The target was a RidA/YER057c/UK114 family protein from Pseudomonas.

Target sequence: MIKRIDQNDRMSQASQNGSLLVLSGQISSGKDVTEQAQGVFNTIDGLLQKAGADKSNILYANIFLTDMGDYEAFNQVWDKWVASEQGQTPSRAAIQVVRLANPDWVVEVQVFASI

Starting binder sequence: SNDSDEDVDMLAIFALGTLLRANPDGVYFPEMNLPNGRSARLEVDGDVATLYIRDADGEVVRTYDREEIYEAMRQ

In silico complex, binder last:
């Protein structure tokens, strides 16, 4: 049975089938990529926790940036957040996209995990 | 975990296929390890896109072209 987390009429913020967990892409408000990424990671942590997981369970992340000039600033936030002390850094890819749904959003992160 | 190979493969198709949907014409080669001991690699180089699933020994056990990736994602 698929477990739905933070579901509304349109979507779930996370879905779990067996040990596989898929999060919807996460965005956050903020003046720049640093603030937005921090909010994104806080939201991801909360969703993982509701599924009985944490960031060490992340298998893979897609990272969508509207400006690759933000890549190093994004990475500074990522590097402080990711489970490197547990030896559990995930696979990931970062690509540029033309825009996100709101022009104020400069980053979106989509997480796939295994519990 | 007792997830079926099909469910694990579908996770990989969705994860890597989302990149293909977002940037269909780029040049990029993402890969991920999977919980069943398999791995997935997407190769995008212009008009050609191929997704490979490999077993724990590194042998290709499945391949998806661009159309097959999009079709699988609609499931």
């Amino acid at each position: 049975m698929i477990k739905r987390i933070d579901q509304n009429d349109r979507m779930s913020q996370a879905s779990q089938n067996g040990s596989l967990l898929v999060l919807s892409g996460q965005i956050s408000s903020g003046k720049d990529v640093t603030e937005q990424a921090q909010g994104v990671f806080n939201t991801i942590d909360g969703l993982l926790q509701k599924a009985g997981a944490d960031k060490s369970n992340i298998l893979y992340a897609n990272i969508f940036l509207t400006d690759m000039g933000d890549y190093e600033a994004f990475n500074q936030v990522w590097d402080k957040w990711v489970a490197s002390e547990q030896g559990q850094t995930p696979s990931r890819a970062a690509i540029q996209v033309v825009r996100l749904a709101n022009p104020d959003w400069v980053v979106e992160v989509q997480v796939f995990a295994s519990i | 975990s007792n997830d079926s190979d099909e469910d694990v493969d579908m996770l990989a198709i969705f994860a890597l296929g989302t990149l293909l949907r977002a940037n269909p014409d780029g040049v990029y080669f993402p890969e991920m390890n999977l919980p069943n001991g398999r791995s997935a690699r997407l190769e995008v180089d212009g008009d050609v896109a191929t997704l490979y699933i490999r077993d724990a020994d590194g042998e290709v056990v499945r391949t998806y072209d661009r159309e097959e990736i999009y079709e699988a994602m609609r499931q």

All structures and effects on binding described here were predicted by computation rather than measured.

## Design 1

The starting binder, the first template for editing, received leucine in place of Asp7, tyrosine in place of Thr18, and phenylalanine in place of both Pro30 and Met32. Met32, in the first strand, had rested on target Tyr60, while the others only grazed the target.

Predicted binding was much weaker, and the binder could not be placed reliably. The added rings may have crowded the interface, but no single edit could be blamed.

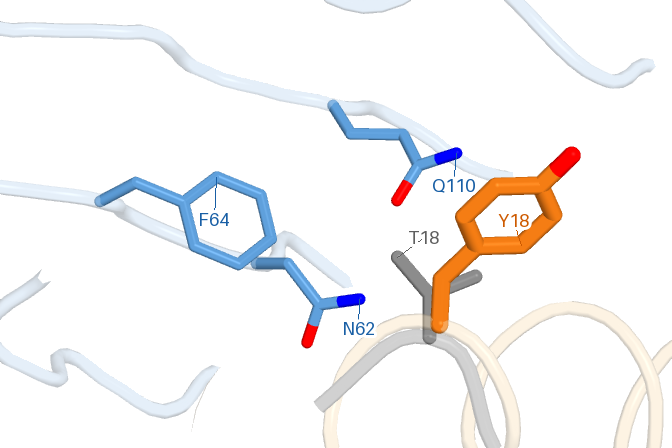
Tyrosine (orange) in place of Thr18 (gray), overlaid on the template's pose, with target Asn62, Phe64 and Gln110 (blue). In every panel, a dashed line is a polar contact in that particular model; a bond that most other predictions lack is treated as absent in the text.

## Design 2

Isoleucine was put in place of Leu11, which lay in the binder's first helix against target Leu20 and Phe112. The edit was expected to hurt greatly. Isoleucine touched the same residues, so the contacts did not explain the loss, although its branching near the backbone may have suited the helix less well.

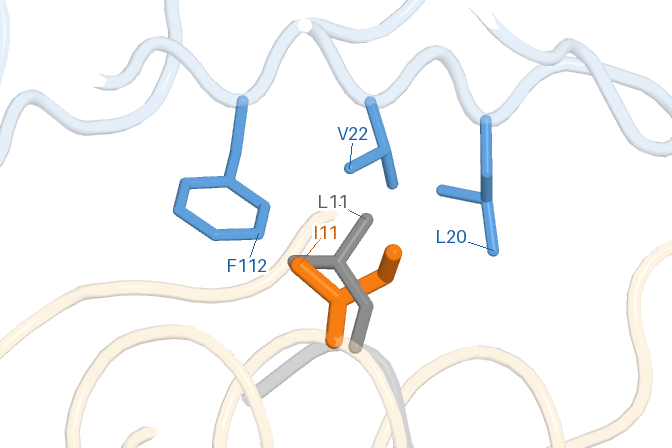
Isoleucine in place of Leu11, with target Leu20, Val22 and Phe112.

## Design 3

This design had alanine in place of Pro35, a first-strand residue that met target Leu59 and Ser114. Predicted binding became far weaker, with no dependable arrangement of the two chains. Proline's ring probably supplied both a nonpolar surface and a backbone restraint that alanine lacked.

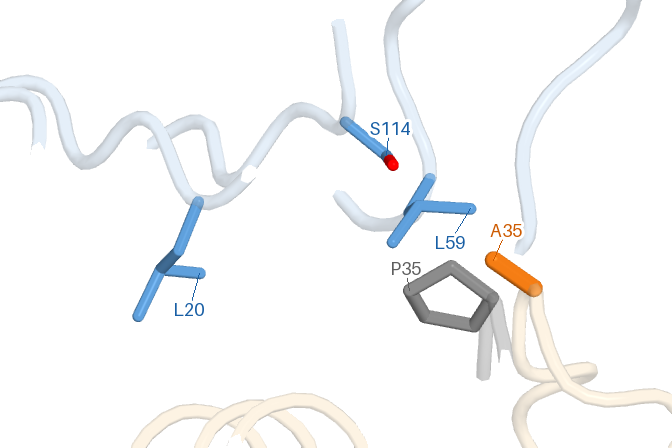
Alanine in place of Pro35, near target Leu20, Leu59 and Ser114.

## Design 4

Alanine in place of Leu11 shortened the side chain facing target Leu20 and Phe112. Much weaker binding was predicted, and the binder's position became uncertain. A methyl group was presumably too small to cover this hydrophobic patch.

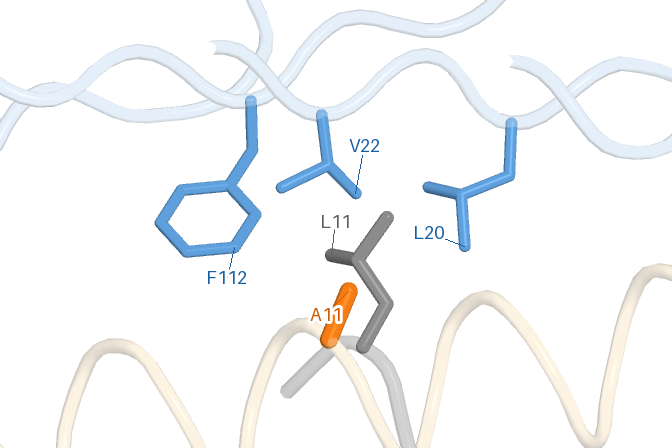
Alanine in place of Leu11, beside target Leu20, Val22 and Phe112.

## Design 5

Lysine was introduced in place of Met32, the strand residue lying on target Tyr60. This was expected to hurt badly, and no convincing complex emerged. Both side chains are long and flexible, but lysine's charge may have been costly to shield from water.

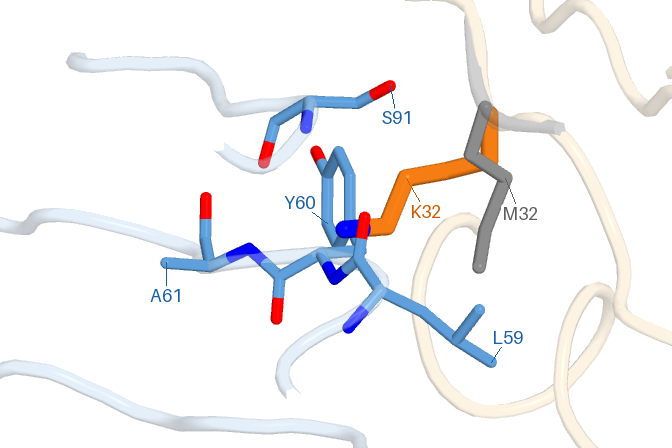
Lysine in place of Met32, overlaid on the template's pose, with target Leu59, Tyr60 and Ser91.

## Design 6

The binder took glycine in place of both Asp3 and Met32, threonine in place of Phe14, and arginine in place of Ala15. Asp3 had hydrogen-bonded to target Ser19, and the other three had together covered target Tyr60 and Phe112.

Predicted binding was far weaker, and the new contacts could not be established. Lost packing, lost hydrogen bonds and arginine's bulk were all plausible causes.

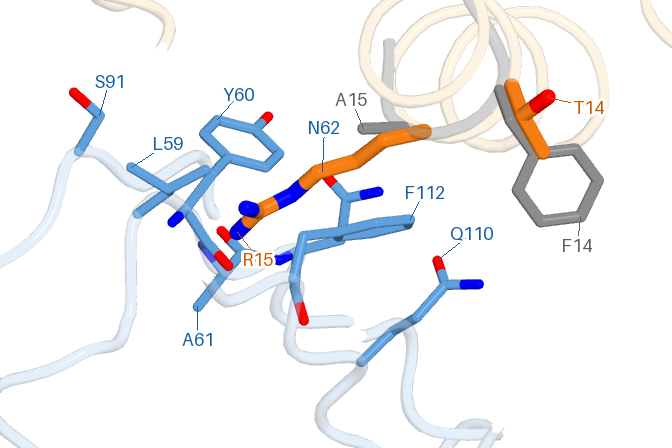
Arginine in place of Ala15 and threonine in place of Phe14, overlaid on the template's pose, with target Tyr60, Asn62 and Phe112.

## Design 7

Leucine in place of Met32 offered target Tyr60 a different nonpolar partner. The prediction was for much weaker binding, without a settled placement. Hydrophobicity alone seemed insufficient here. Taken with the lysine result, this suggested a need for a side chain that was both uncharged and unbranched.

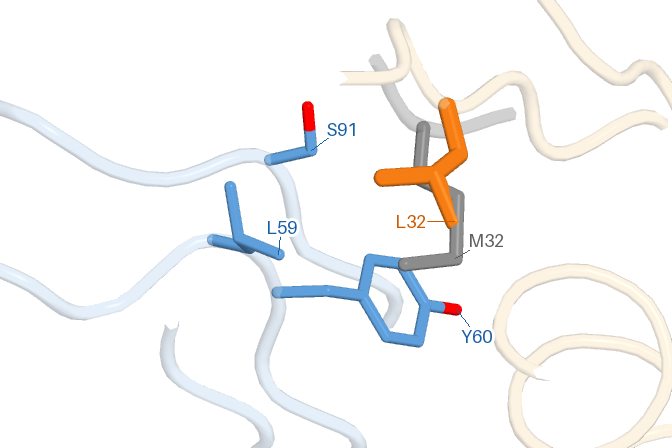
Leucine in place of Met32, near target Leu59, Tyr60 and Ser91.

## Design 8

Proline went in place of Ala15, a helix residue that nestled against target Tyr60 and Phe112 and made a backbone hydrogen bond to target Asn62. The edit was expected to hurt severely, and it left the docking unresolved. Proline lacks the amide hydrogen needed within a helix and probably distorted this central segment.

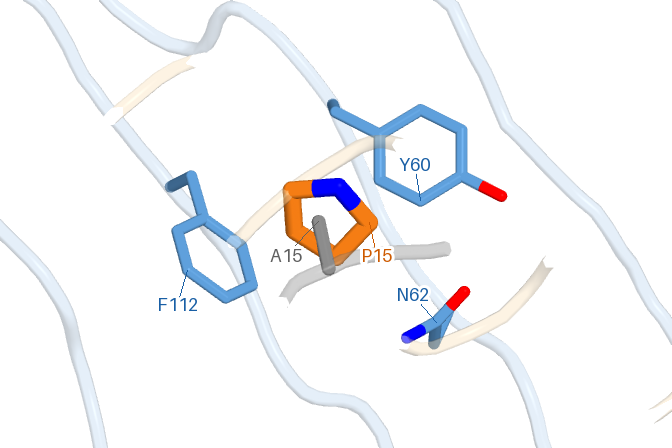
Proline in place of Ala15, with target Tyr60, Asn62 and Phe112.

## Design 9

Further along the helix, leucine was tried in place of Ala22, which touched target Phe64. Predicted binding was weaker, though the loss was smaller than in the preceding designs.

Leucine still met Phe64, now joined by binder Thr18, and binder Asn33 gained a backbone hydrogen bond to target Ser91. However, binder Leu11 lost its contact with target Leu20. The larger side chain may have shifted the helix, favoring one end at the other's expense.

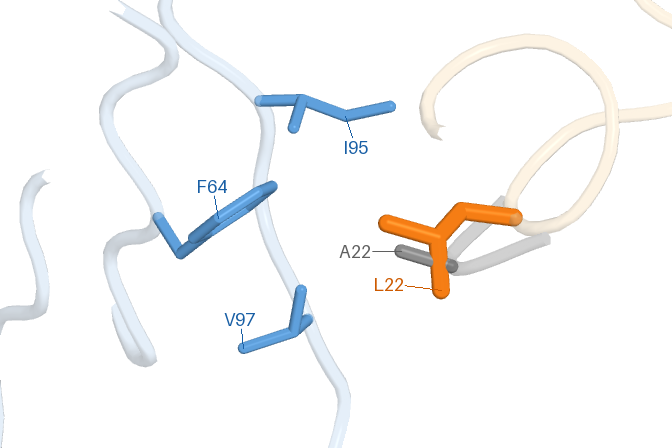
Leucine in place of Ala22, beside target Phe64, Ile95 and Val97.

## Design 10

The edits were aspartate in place of Ser1, alanine in place of both Asp7 and Leu19, and serine in place of Pro35. Ser1 had hydrogen-bonded to target Ser19, and Asp7 had made only glancing contact. Leu19 had lain against target Asn62, Phe64 and Ile95, and Pro35 against target Leu59 and Ser114.

Binding was predicted to be much weaker, with no trustworthy structure for the complex. Design 3 made the loss of proline a likely contributor.

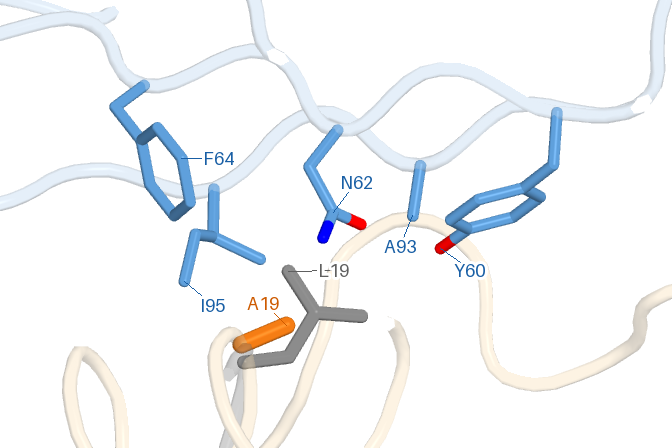
Alanine in place of Leu19, overlaid on the template's pose, with target Asn62, Phe64 and Ile95.

## Design 11

This design combined alanine in place of Asp3, glutamine in place of Leu11, tryptophan in place of Phe14 and glutamate in place of Pro30. The first three had between them engaged target Ser19, Leu20 and Phe112, while Pro30 had brushed target Tyr60 and Ala93.

The combination was expected to hurt greatly, and the binder found no clear seat. A polar glutamine facing hydrophobic residues was one possible cause among several.

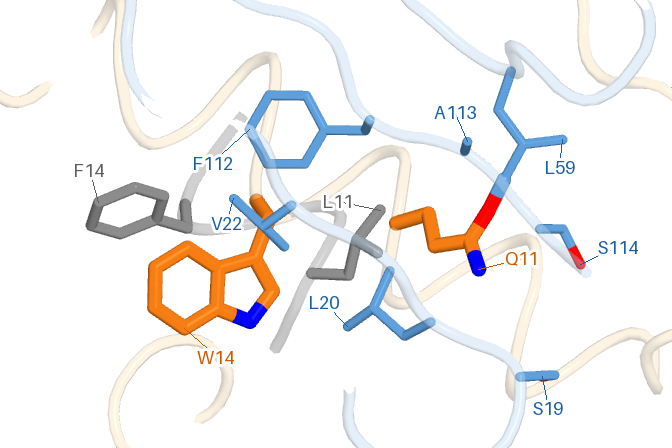
Glutamine in place of Leu11 and tryptophan in place of Phe14, near target Leu20, Val22 and Phe112.

## Design 12

Phenylalanine was put in place of Leu11, opposite target Leu20 and Phe112. Predicted binding was stronger, and this design became the template.

Phe11 kept both contacts and also reached target Val22 and Leu59, while binder Pro35 gained contact with target Leu20. The broad aromatic ring apparently covered this hydrophobic face of the target's strands more fully than leucine, isoleucine or alanine could.

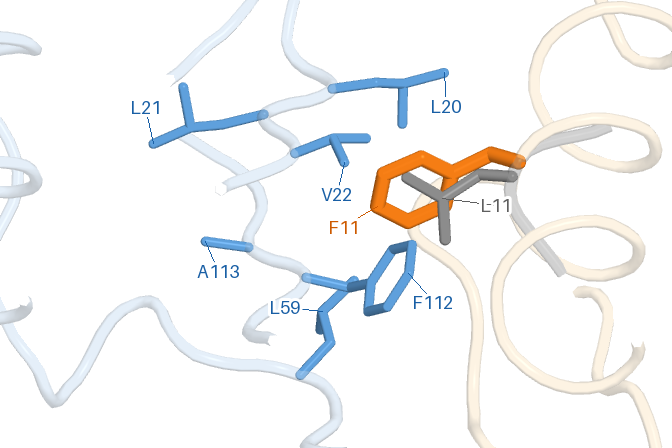
Phenylalanine in place of Leu11, with target Leu20, Val22, Leu59 and Phe112.

## Design 13

The new template received leucine in place of Phe11, methionine in place of Ala15, alanine in place of Leu19 and serine in place of Pro35. Phe11 and Pro35 had shared target Leu20, Ala15 had sat against target Tyr60 and Phe112, and Leu19 had touched target Asn62, Phe64, Ala93 and Ile95.

Far weaker binding was predicted, and the binder's orientation was unclear. Removing Phe11 or Pro35, or crowding position 15, could each have contributed.

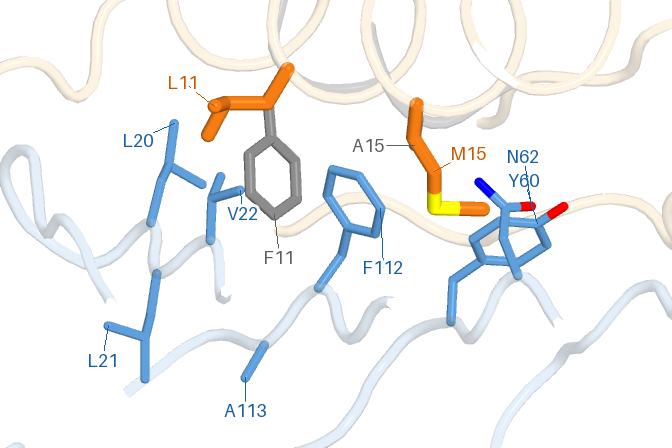
Leucine in place of Phe11 and methionine in place of Ala15, overlaid on the template's pose, with target Leu20, Tyr60 and Phe112.

## Design 14

Leucine was tested in place of Asp3. From the binder's opening loop, the aspartate had hydrogen-bonded to the backbone and side chain of target Ser19 and leaned on target Leu20. The edit was expected to hurt badly.

Leucine still touched Leu20, but its side chain could not form the hydrogen bonds. Binder Val8 also parted from target Leu20, and binder Pro35 from target Ser114, suggesting that the polar anchor had helped align the binder.

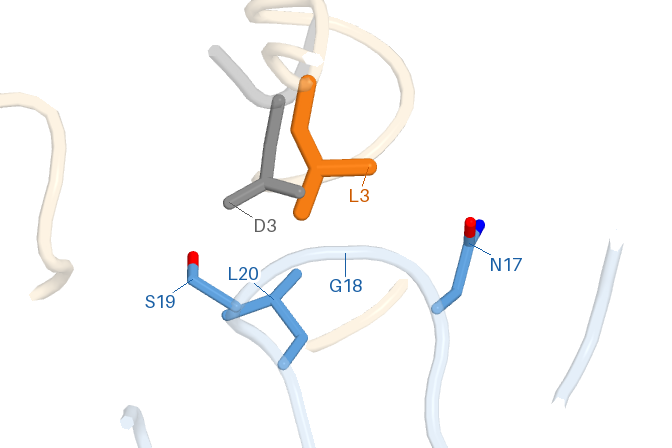
Leucine in place of Asp3, near target Asn17, Ser19 and Leu20.

## Design 15

The helix took tyrosine in place of Phe14 and phenylalanine in place of Ala15, both neighbors of target Phe112. Loop positions took aspartate in place of Asn23, which had hydrogen-bonded to the backbone of target Gln96, and arginine in place of Glu31, whose backbone had bonded to target Ser91.

Predicted binding was much weaker, and no reliable contacts could be read. A ring in alanine's small space was a plausible cause, though not tested alone.

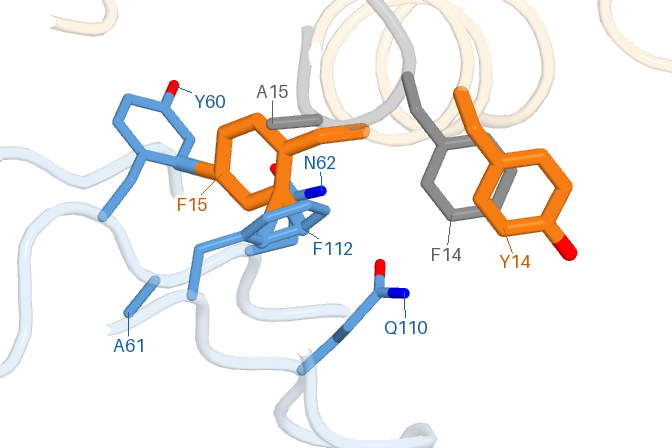
Phenylalanine in place of Ala15 and tyrosine in place of Phe14, with target Tyr60, Asn62 and Phe112.

## Design 16

This design carried methionine in place of Phe14, alanine in place of Leu19, and aspartate in place of both Asn23 and Glu31. Phe14 had rested on target Phe112, and Leu19 on the patch around target Phe64 and Ile95. Asn23 and Glu31 had hydrogen-bonded to target Gln96 and Ser91, respectively.

Together the edits were expected to help, and all four were carried into the template.

Met14 and Asp31 preserved their predecessors' contacts. Ala19 only skimmed the target, while Asp23 and binder Ala22 now lay against target Ile95. Binder Val8 and Pro35 lost their respective contacts with target Leu20 and Ser114. The smaller residue at position 19 may have let the helix end settle closer, but no edit could be credited individually.

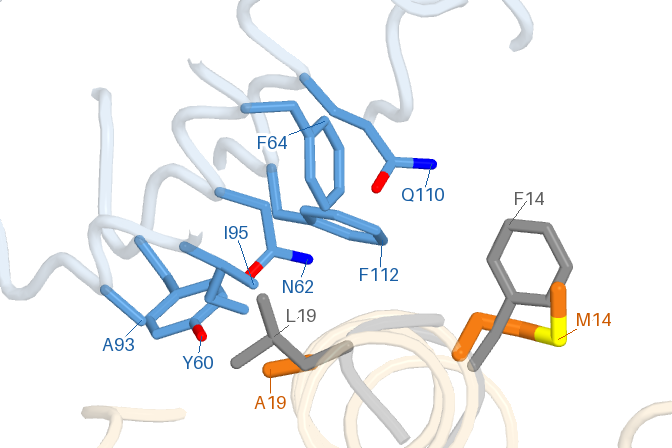
Alanine in place of Leu19 and methionine in place of Phe14, with target Phe64, Ile95 and Phe112.

## Design 17

Leucine in place of Asp3 was tried on this template, where the aspartate still hydrogen-bonded to target Ser19. Predicted binding was again far weaker. Leucine retained only target Leu20, and binder Ser1, Asp7 and Met14 lost their respective contacts with target Ser19, Asn17 and Phe112. This supported an anchoring role for the aspartate.

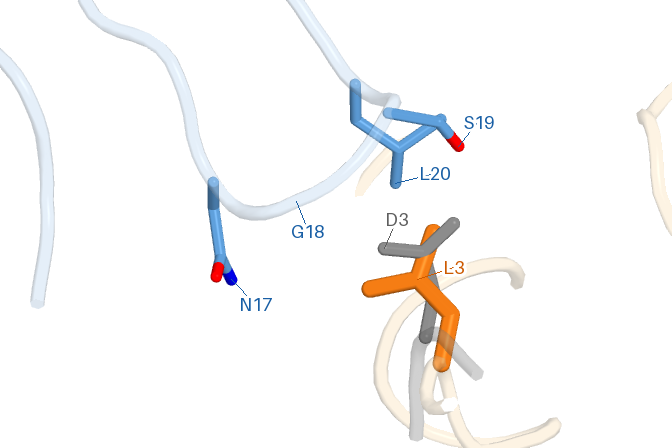
Leucine in place of Asp3, beside target Asn17, Gly18, Ser19 and Leu20.

## Design 18

Leucine in place of Phe11 restored the original residue where the ring had spanned target Leu20, Val22, Leu59 and Phe112. The reversal was expected to hurt greatly. Leucine reached only Leu20 and Phe112, which again pointed to the value of the ring's wider coverage.

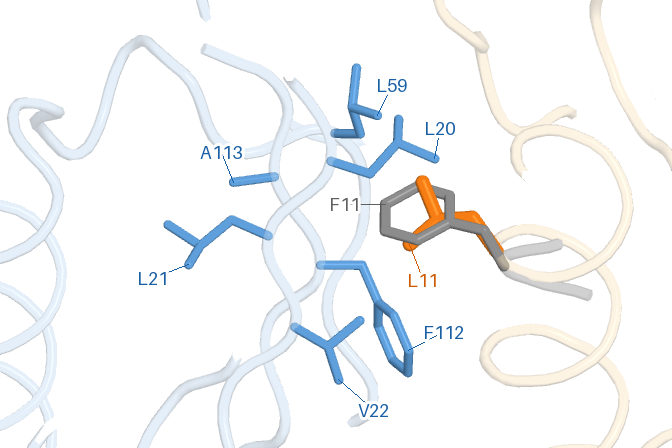
Leucine in place of Phe11, with target Leu20, Val22, Leu59 and Phe112.

## What the predictions favored

Design 16 was the best overall, with a confidently modelled interface and much stronger predicted binding than the starting binder. It carried Phe11, Met14, Ala19, Asp23 and Asp31.

Its sequence: SNDSDEDVDMFAIMALGTALRADPDGVYFPDMNLPNGRSARLEVDGDVATLYIRDADGEVVRTYDREEIYEAMRQ

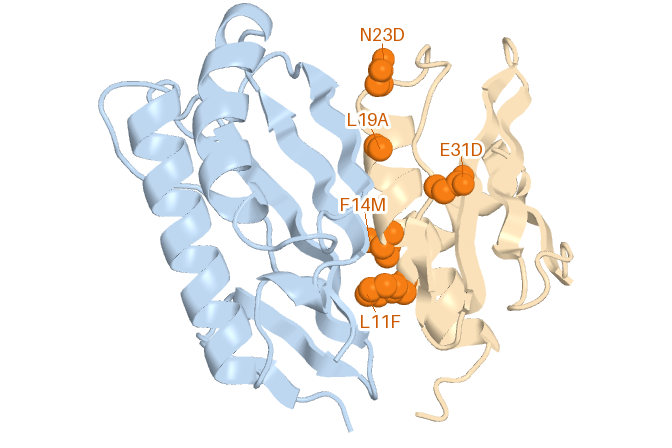
The whole final complex, with the target pale blue, the binder pale orange and side chains that differ from the start as orange spheres.

The predictions favored a binder helix with a largely nonpolar face laid across the target's strands. Position 11 did best with phenylalanine, covering target Leu20, Val22, Leu59 and Phe112. A small alanine at 15 and a flexible methionine at 32 suited target Tyr60, proline was preferred at 35, and aspartate at 3 tied the opening loop to target Ser19. Met14, Ala19, Asp23 and Asp31 were supported only as a group.

The predictions argued against smaller aliphatic residues at binder position 11, leucine at 3 or 22, lysine or leucine at 32, alanine at 35 and proline at 15. Bulky residues at 15 also appeared unfavorable, although they were tried only alongside other edits.